# A nanobody on the acidic face of a carrier domain

The surface covered by this nanobody was a stretch of helix and an adjoining loop, with a small hydrophobic patch in the middle and acidic side chains around the rim. It belongs to a carrier domain-containing protein from Actinomycetaceae.

Our target had this sequence: MGISIAEMLGYDLSDEQPEESSSESVSENSDADEVEAAVVSALLDESMVEAQDFRSDMSLVDDFDLDEIGLYAVIAAVEQDLKISLKDGDVAQLQTLEDLVALARETRS

And the nanobody began as: QLQLVESGGGLVQAGGSMRLSCAASRNIAPPLFGWHRQAPGKQRELVAKIDLQRADYADSVKGRFTISRDNTKNTVYLQMNSLKVEDTAVYYCAARKIIYGDEYWGQGTQVTVSS

Predicted complex (target, then binder):
């Protein structure tokens, strides 16, 4: 199994701080978005949609063609990459790619 | 402001090899990088692209060209083997975030393949 999204984003200098608070990561400003990268990576693994076709408003079920198993696989991958836990009630309300990004970002904060 | 700088172009004999480099001025994630080329009198065409997991190639270069990334250096490479005169073109690097953000282009580097 390959490198996690966080490692690919160049977090090598901060790898020794696995429980690092968001205040330390804020000082390393860049065009990198770890939450978006984790979500995109999970969707690339579980669907046939190519990177150039991704749009923020795409439906997880209809556009990414995810069934229940695929959706839970995406959720599990995101939770593992970001070291978070998404509440079942919040997951049940997800519709789009941007909904998942927003939920994950909220949960990390 | 994201800047892309290509290097490695030049003159090479047919059958030879050349490696192009594209350095980004800052980290992009989730990234989509592409190499494009434009031969004289032709439209610019995609040659290769790479994202977090996969690389894809135009049919005309498949098996001869390889795109790769070095995340630690924010650099993308295009290894070009078995070069043909028809590969002669200005090669451009392009980059953007997969979901959001504008597409950025480098200035281009000339590759000339002589017979």
């Amino acid at each position: 199994m390959g490198i996690s999204i966080a490692e690919m984003l160049g977090y090598d200098l901060s790898d020794e701080q696995p429980e690092e608070s968001s205040s330390e990561s804020v000082s390393e400003n860049s065009d990198a978005d770890e939450v978006e990268a984790a979500v995109v990576s999970a969707l690339l693994d579980e669907s046939m949609v190519e990177a150039q076709d991704f749009r923020s408003d795409m439906s997880l079920v209809d556009d990414f063609d995810l069934d229940e198993i695929g959706l839970y696989a995406v959720i599990a991958a995101v939770e593992q990459d970001l070291k978070i836990s998404l509440k079942d009630g919040d997951v049940a309300q997800l519709q789009t790619l941007e909904d998942l990004v927003a939920l994950a970002r909220e949960t990390r904060s | 402001q994201l800047q892309l700088v290509e290097s490695g172009g030049g003159l090479v004999q047919a059958g030879g090899s050349m490696r192009l480099s594209c350095a980004a001025s800052r980290n992009i994630a989730p990234p989509l990088f592409g190499w494009h080329r434009q031969a004289p009198g032709k439209q610019r065409e995609l040659v290769a692209k790479i994202d977090l997991q996969r690389a894809d190639y135009a049919d005309s270069v498949k098996g001869r060209f390889t795109i790769s990334r070095d995340n630690t250096k924010n650099t993308v490479y295009l290894q070009m083997n078995s070069l043909k005169v028809e590969d002669t073109a200005v090669y451009y690097c392009a980059a953007r975030k997969i979901i959001y953000g504008d597409e950025y282009w480098g200035q281009g580097t000339q590759v000339t393949v002589s017979s």

Nothing here was measured in an experiment; the structures and outcomes are all computational predictions. Residues are numbered sequentially along each chain, without an antibody numbering scheme.

Let's walk across the starting interface. The binder's CDR1 lay along the target from Asp31 to Val40, while CDR2 faced the region from Ser41 to Gln52. In CDR3, Ile98 and Ile99 covered the hydrophobic patch formed by target Val40, Ala51, Phe54 and Leu97. A script chose the edits, and each variant was compared with the best design so far, which we'll call the parent.

## 1. Q53K

With Q53K in CDR2, the variant scored far above the starting design. The glutamine had hydrogen-bonded to target Ser41 and Asp45 and rested against Leu44. Lysine kept the bond to Ser41, lay against all of these residues and formed a salt bridge with Asp45. Pairing that carboxylate with a positive charge probably explained the gain, and this variant became the parent.

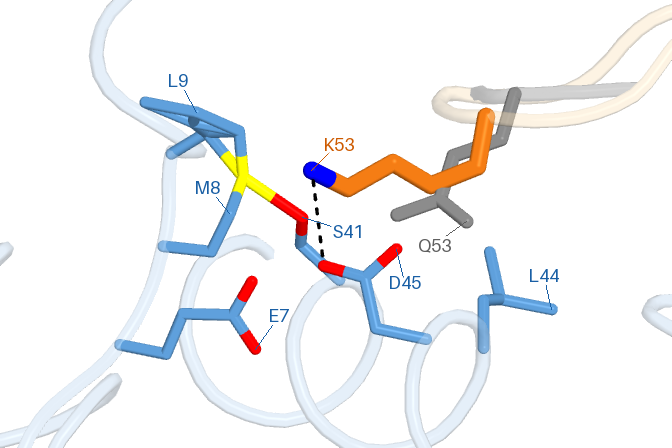
Q53K is shown near target Ser41, Leu44 and Asp45, with the old side chain gray, the new one orange and target residues blue. Throughout, dashed lines are the polar contacts of just the one model drawn; only those that persist from model to model count as bonds in the text.

## 2. K53Y and R54F

Putting K53Y and R54F into CDR2 left the variant far behind in the prediction. In the parent, Lys53 paired with target Asp45, and Arg54 hydrogen-bonded to the target backbone at Leu44, Ser47 and Val49. The variant could not be placed reliably, so its contacts were unknown. Losing both positive charges beside an acidic surface was a plausible cause.

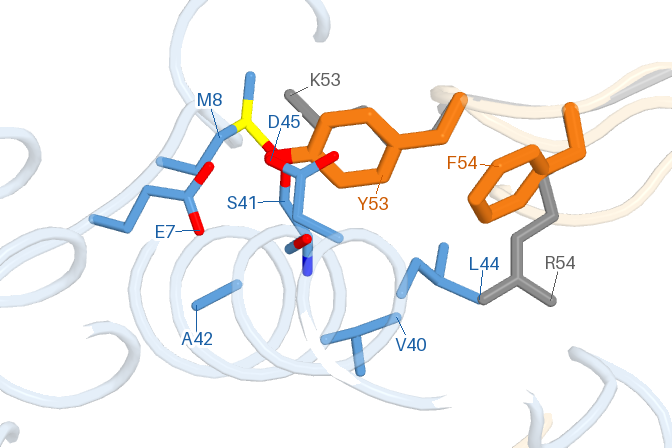
K53Y and R54F are laid onto the parent's pose near target Ser41, Leu44 and Asp45.

## 3. P31M and Y100L

The variant carrying P31M in CDR1 and Y100L in CDR3 was predicted to bind far more weakly. Binder Pro31 had made no lasting contact, while Tyr100 had leaned on target Glu36. No dependable arrangement emerged for the new complex. The proline may have shaped its loop, or the aromatic ring may have mattered, but we cannot separate the two.

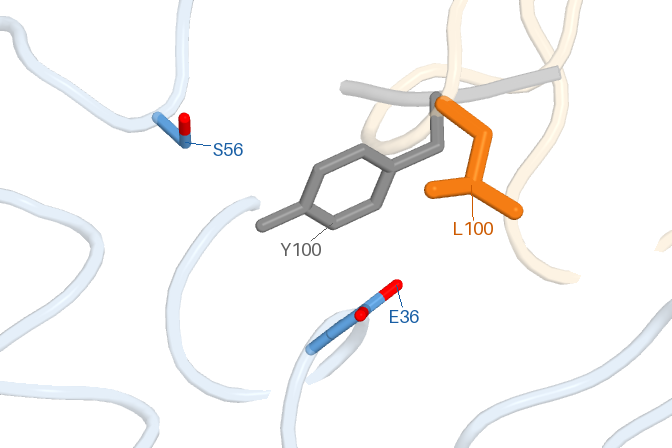
Y100L is superimposed on the parent's pose beside target Glu36 and Ser56.

## 4. R54G and Y100F

R54G in CDR2, together with Y100F in CDR3, scored far below the parent, and its position on the target was uncertain. Glycine removed the side chain that had bonded to the target backbone, and may also have loosened the loop. Phenylalanine preserved the ring that had met target Glu36 but lacked the hydroxyl. Either edit could have contributed.

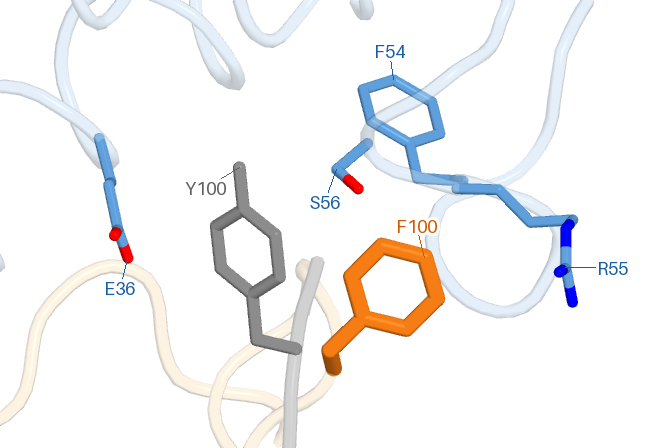
Y100F appears with target Glu36, Phe54, Arg55 and Ser56.

## 5. A29R and K53V

Combining A29R in CDR1 with K53V in CDR2 put the variant far behind in the prediction. Binder Ala29 had sat against target Ala32, its backbone hydrogen-bonded to the backbones of Asp31 and Asp33. There was no trustworthy model of what arginine did there. Valine, short and uncharged, could not reproduce the lysine's salt bridge to target Asp45, which may have been part of the cost.

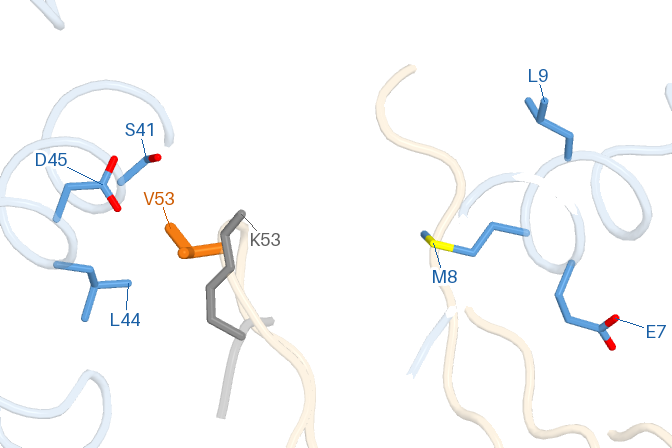
K53V is drawn beside target Ser41, Leu44 and Asp45.

## 6. A29R and K97R

When A29R was paired with K97R in CDR3, the variant scored below the parent. Binder Arg29 formed a salt bridge with target Glu34 but gave up the alanine's backbone bonds. Binder Arg97 kept the lysine's bridge to target Glu36 and added another to Asp33. The binder also shifted, and its Arg54 lost the bond to target Val49. Extra charge pairs apparently did not make up for what was disturbed.

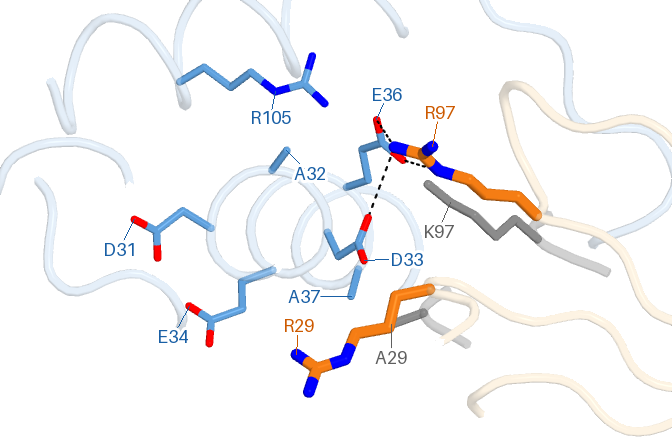
A29R and K97R are shown among target Asp31, Ala32, Asp33, Glu34 and Glu36.

## 7. A29R

On its own, A29R was predicted to bind more weakly than the parent. The binder moved, the backbone bonds to target Asp31 and Asp33 disappeared, and the arginine only grazed Asp33, Glu36 and Ala37. This edit could therefore have accounted for the previous setback. Even on an acidic target, a positive charge seemed a poor trade for close backbone pairing.

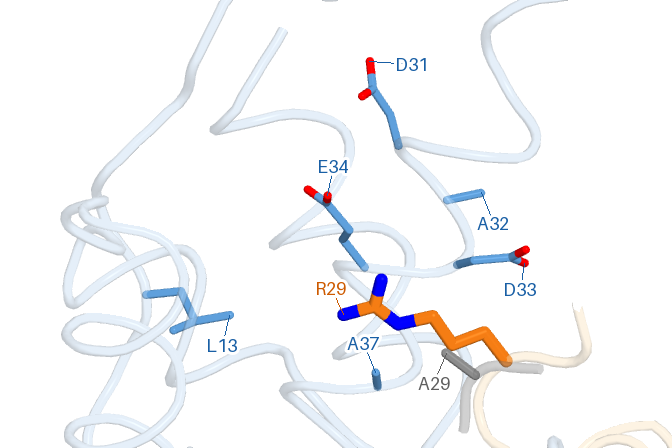
A29R is seen against target Asp31, Ala32, Asp33, Glu34 and Ala37.

## 8. R96K and K97R

The CDR3 edits R96K and K97R came out far ahead in the prediction. Binder Arg96 had bonded to the backbone of target Gln52, whereas Lys96 found no steady partner. Binder Arg97 retained the contacts with target Asp31 and Glu36, adding a salt bridge to Asp33 and a hydrogen bond to the backbone of Ser30.

Arginine's broad guanidinium group can engage several oxygens at once, which offered a reasonable explanation, although neither edit was tested alone. Both were carried into the new parent, alongside Q53K.

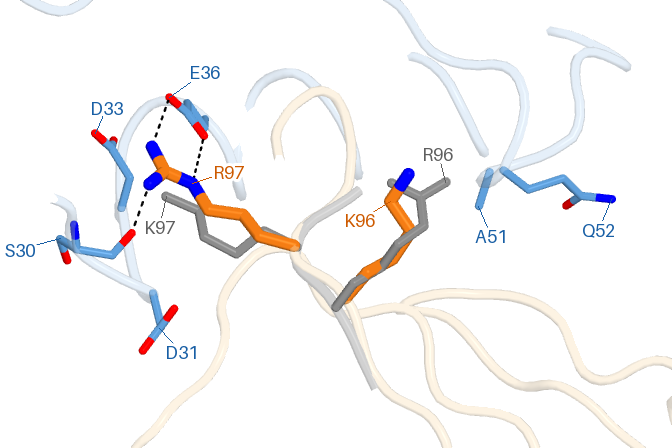
R96K and K97R are shown with target Ser30, Asp31, Asp33, Glu36 and Gln52.

## 9. A29P and I99M

With A29P in CDR1 and I99M in CDR3, the variant scored far below the parent. Proline, which has no backbone NH to donate, touched target Asp33 but lost the alanine's backbone bonds. Methionine covered much the same patch as isoleucine, exchanging target Arg55 for Phe54. Elsewhere, binder Tyr100 gained a hydrogen bond to target Glu36, while binder Arg26 lost its bridge to target Asp31. A disrupted CDR1 was a likely contributor, though the methionine could not be cleared.

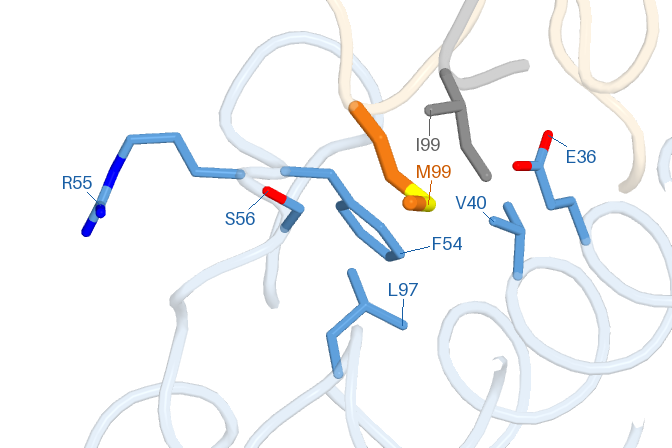
I99M is drawn among target Val40, Phe54, Arg55, Ser56 and Leu97.

## 10. K49F

The single CDR2 edit K49F was predicted to bind far more weakly. The lysine had made a salt bridge with target Glu50 and a hydrogen bond with Gln52. Phenylalanine could supply neither and merely brushed Gln52. The binder shifted, gaining some CDR3 contacts but losing CDR1 contacts with target Asp31 and Ala32, so the lysine may have helped orient the whole domain.

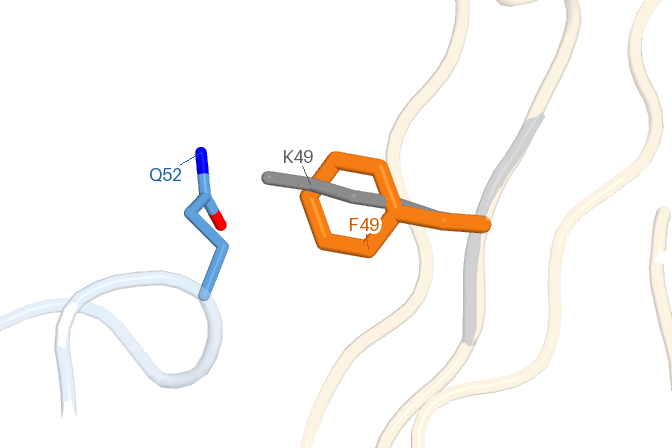
K49F is shown beside target Gln52, with the parent laid onto the variant's pose.

## 11. A29E

A29E in CDR1 scored about level with the parent. Glutamate preserved the backbone bonds to target Asp31 and Asp33 and the contact with Ala32, and also reached Ala37. Notice that a longer, negative side chain was tolerated on this acidic surface. That suggested backbone pairing mattered more here than small size or complementary charge. The edit was not kept.

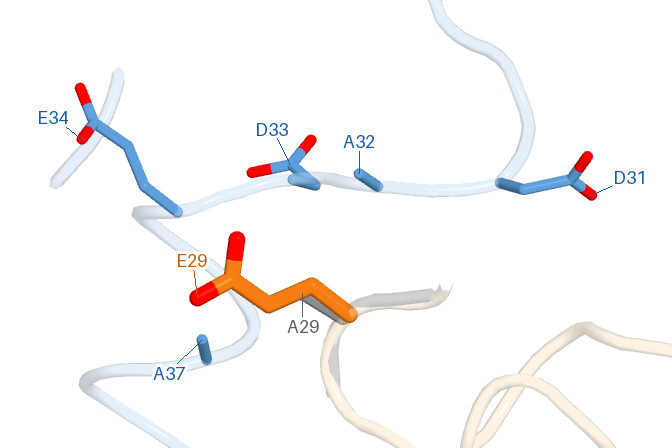
A29E appears alongside target Asp31, Ala32, Asp33 and Ala37.

## 12. I98L and Y100F

I98L and Y100F, both in CDR3, came out behind in the prediction. Binder Ile98 had nestled against target Val40, Ala51 and Phe54, but leucine reached only Ala51. Phenylalanine kept the tyrosine's contacts with target Glu36 and Ser56. The contacts pointed to leucine's different branching as a poorer fit, although the missing hydroxyl might also have counted.

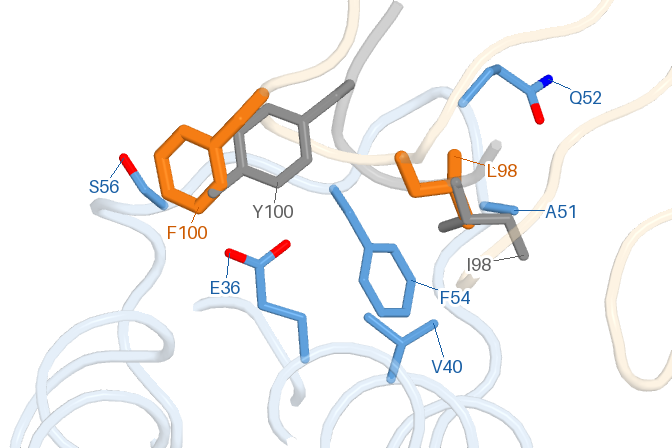
I98L and Y100F are shown with target Glu36, Val40, Ala51, Phe54 and Ser56.

## 13. A29R

A29R, now made in the parent carrying Lys96 and Arg97, scored far below it. The backbone bonds to target Asp31 and Asp33 were lost again, and arginine made only glancing contact with Asp33 and Ala37. Seeing this in a second background strengthened the inference that arginine interfered with the backbone pairing.

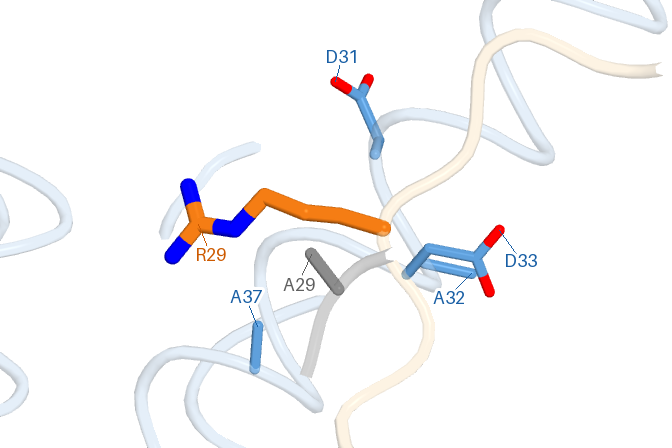
A29R is drawn near target Asp31, Ala32, Asp33 and Ala37.

## 14. P31Y and K96R

The variant with P31Y in CDR1 and K96R in CDR3 was predicted to bind more tightly. Binder Tyr31, like the proline, had no persistent target contact. The restored Arg96 hydrogen-bonded to the backbones of target Ala51 and Phe54, where lysine had been unengaged.

The binder also settled differently. Its Arg26, Asn27 and Pro30 gathered around target Asp33, while CDR1 contacts with target Asp31 and Ala32 were lost. The gain might have come from the arginine's bonds, a reshaped loop or both. This variant became the parent.

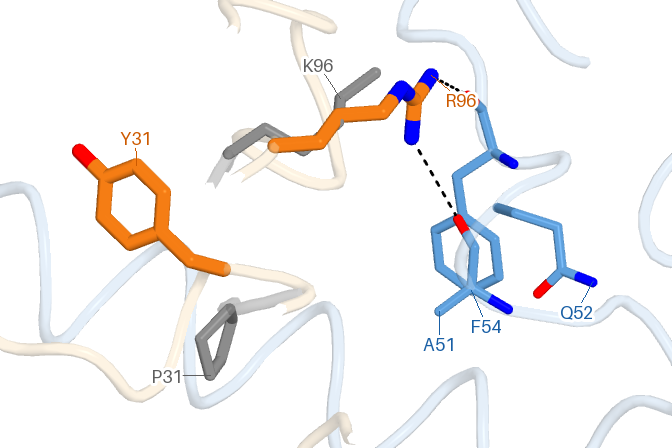
K96R and P31Y are shown with target Ala51, Gln52 and Phe54, with the previous parent laid onto the new pose.

## 15. R26N and L52N

R26N in CDR1 and L52N in CDR2 left the prediction essentially unchanged. Binder Asn26 gave up the arginine's contact with target Asn29 and its bridge to Asp33. Binder Asn52 hydrogen-bonded to target Ser41, which leucine had simply rested against. As the pose moved, binder Lys53 lost its own bond to that serine, and Arg96 gained one to the backbone of target Gln52. Gains and losses may have cancelled, and the parent stayed.

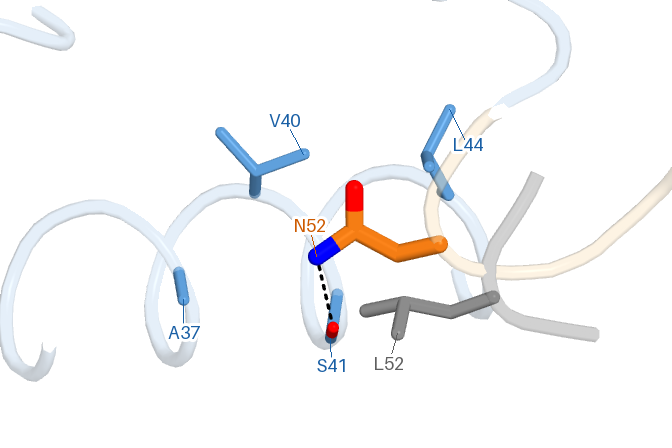
L52N is seen with target Ala37, Val40, Ser41 and Leu44.

## 16. P30F

With P30F in CDR1, the variant scored below the parent. Phenylalanine kept the proline's contacts with target Asp33, Glu36 and Ala37 and extended to Val40. The binder shifted, however: its Arg54 gained a bridge to target Glu50, but its Asp51 left target Ala51, and its Leu52 and Lys53 lost interactions with target Ser41. The bulkier ring may have unseated CDR2, and the edit was dropped.

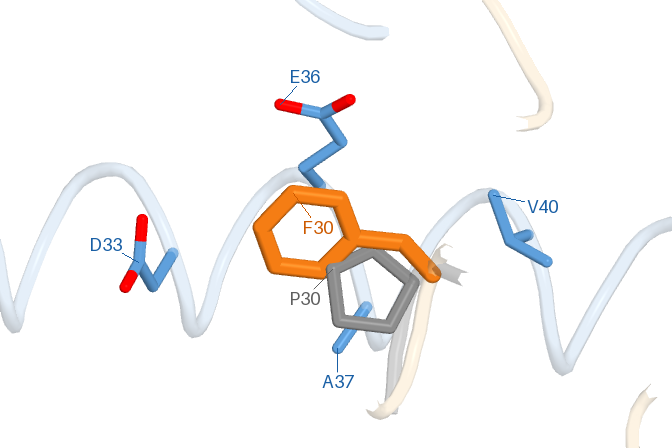
P30F is shown against target Asp33, Glu36, Ala37 and Val40.

## What this target wanted from a binder

The best design was variant 14, which differed from the start by P31Y, Q53K and K97R. It scored far above the starting nanobody, and its interface was predicted with confidence.

Its sequence was: QLQLVESGGGLVQAGGSMRLSCAASRNIAPYLFGWHRQAPGKQRELVAKIDLKRADYADSVKGRFTISRDNTKNTVYLQMNSLKVEDTAVYYCAARRIIYGDEYWGQGTQVTVSS

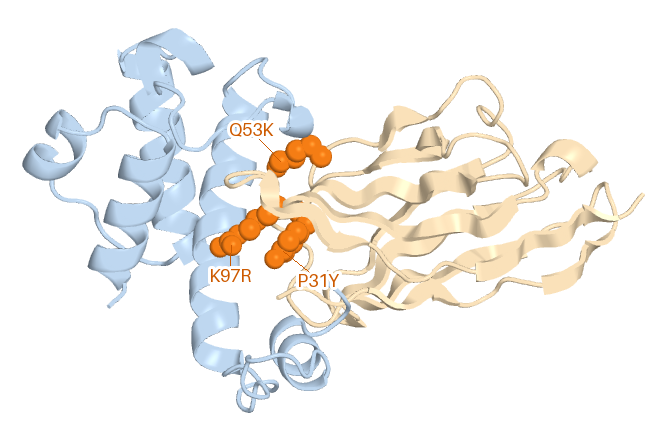
The whole final complex is shown with the target pale blue, the binder pale orange and the side chains that differ from the start as orange spheres.

So what should we take away? The predictions favored a hydrophobic centre flanked by well-placed positive charges. Binder Ile98 and Ile99 covered the patch around target Val40, with Tyr100 alongside meeting target Glu36, Ser56 and Glu98. At the rim, lysine at binder position 53, facing target Asp45, was the one gain traced to a single edit. Arginine at binder position 97 paired with target Glu36, and arginine at 96 bonded to the target backbone, though the evidence for both came from combined edits.

The predictions also favored keeping binder Pro30 and Lys49 over phenylalanine, even though that lysine made no steady contact in the final pose. They went against arginine at binder position 29, where alanine or glutamate served, and against the paired edits that removed positive charge from positions 53 or 54 or replaced Tyr100. Above all, they argued against adding charge or bulk where it displaced the contacts that already seated the loops.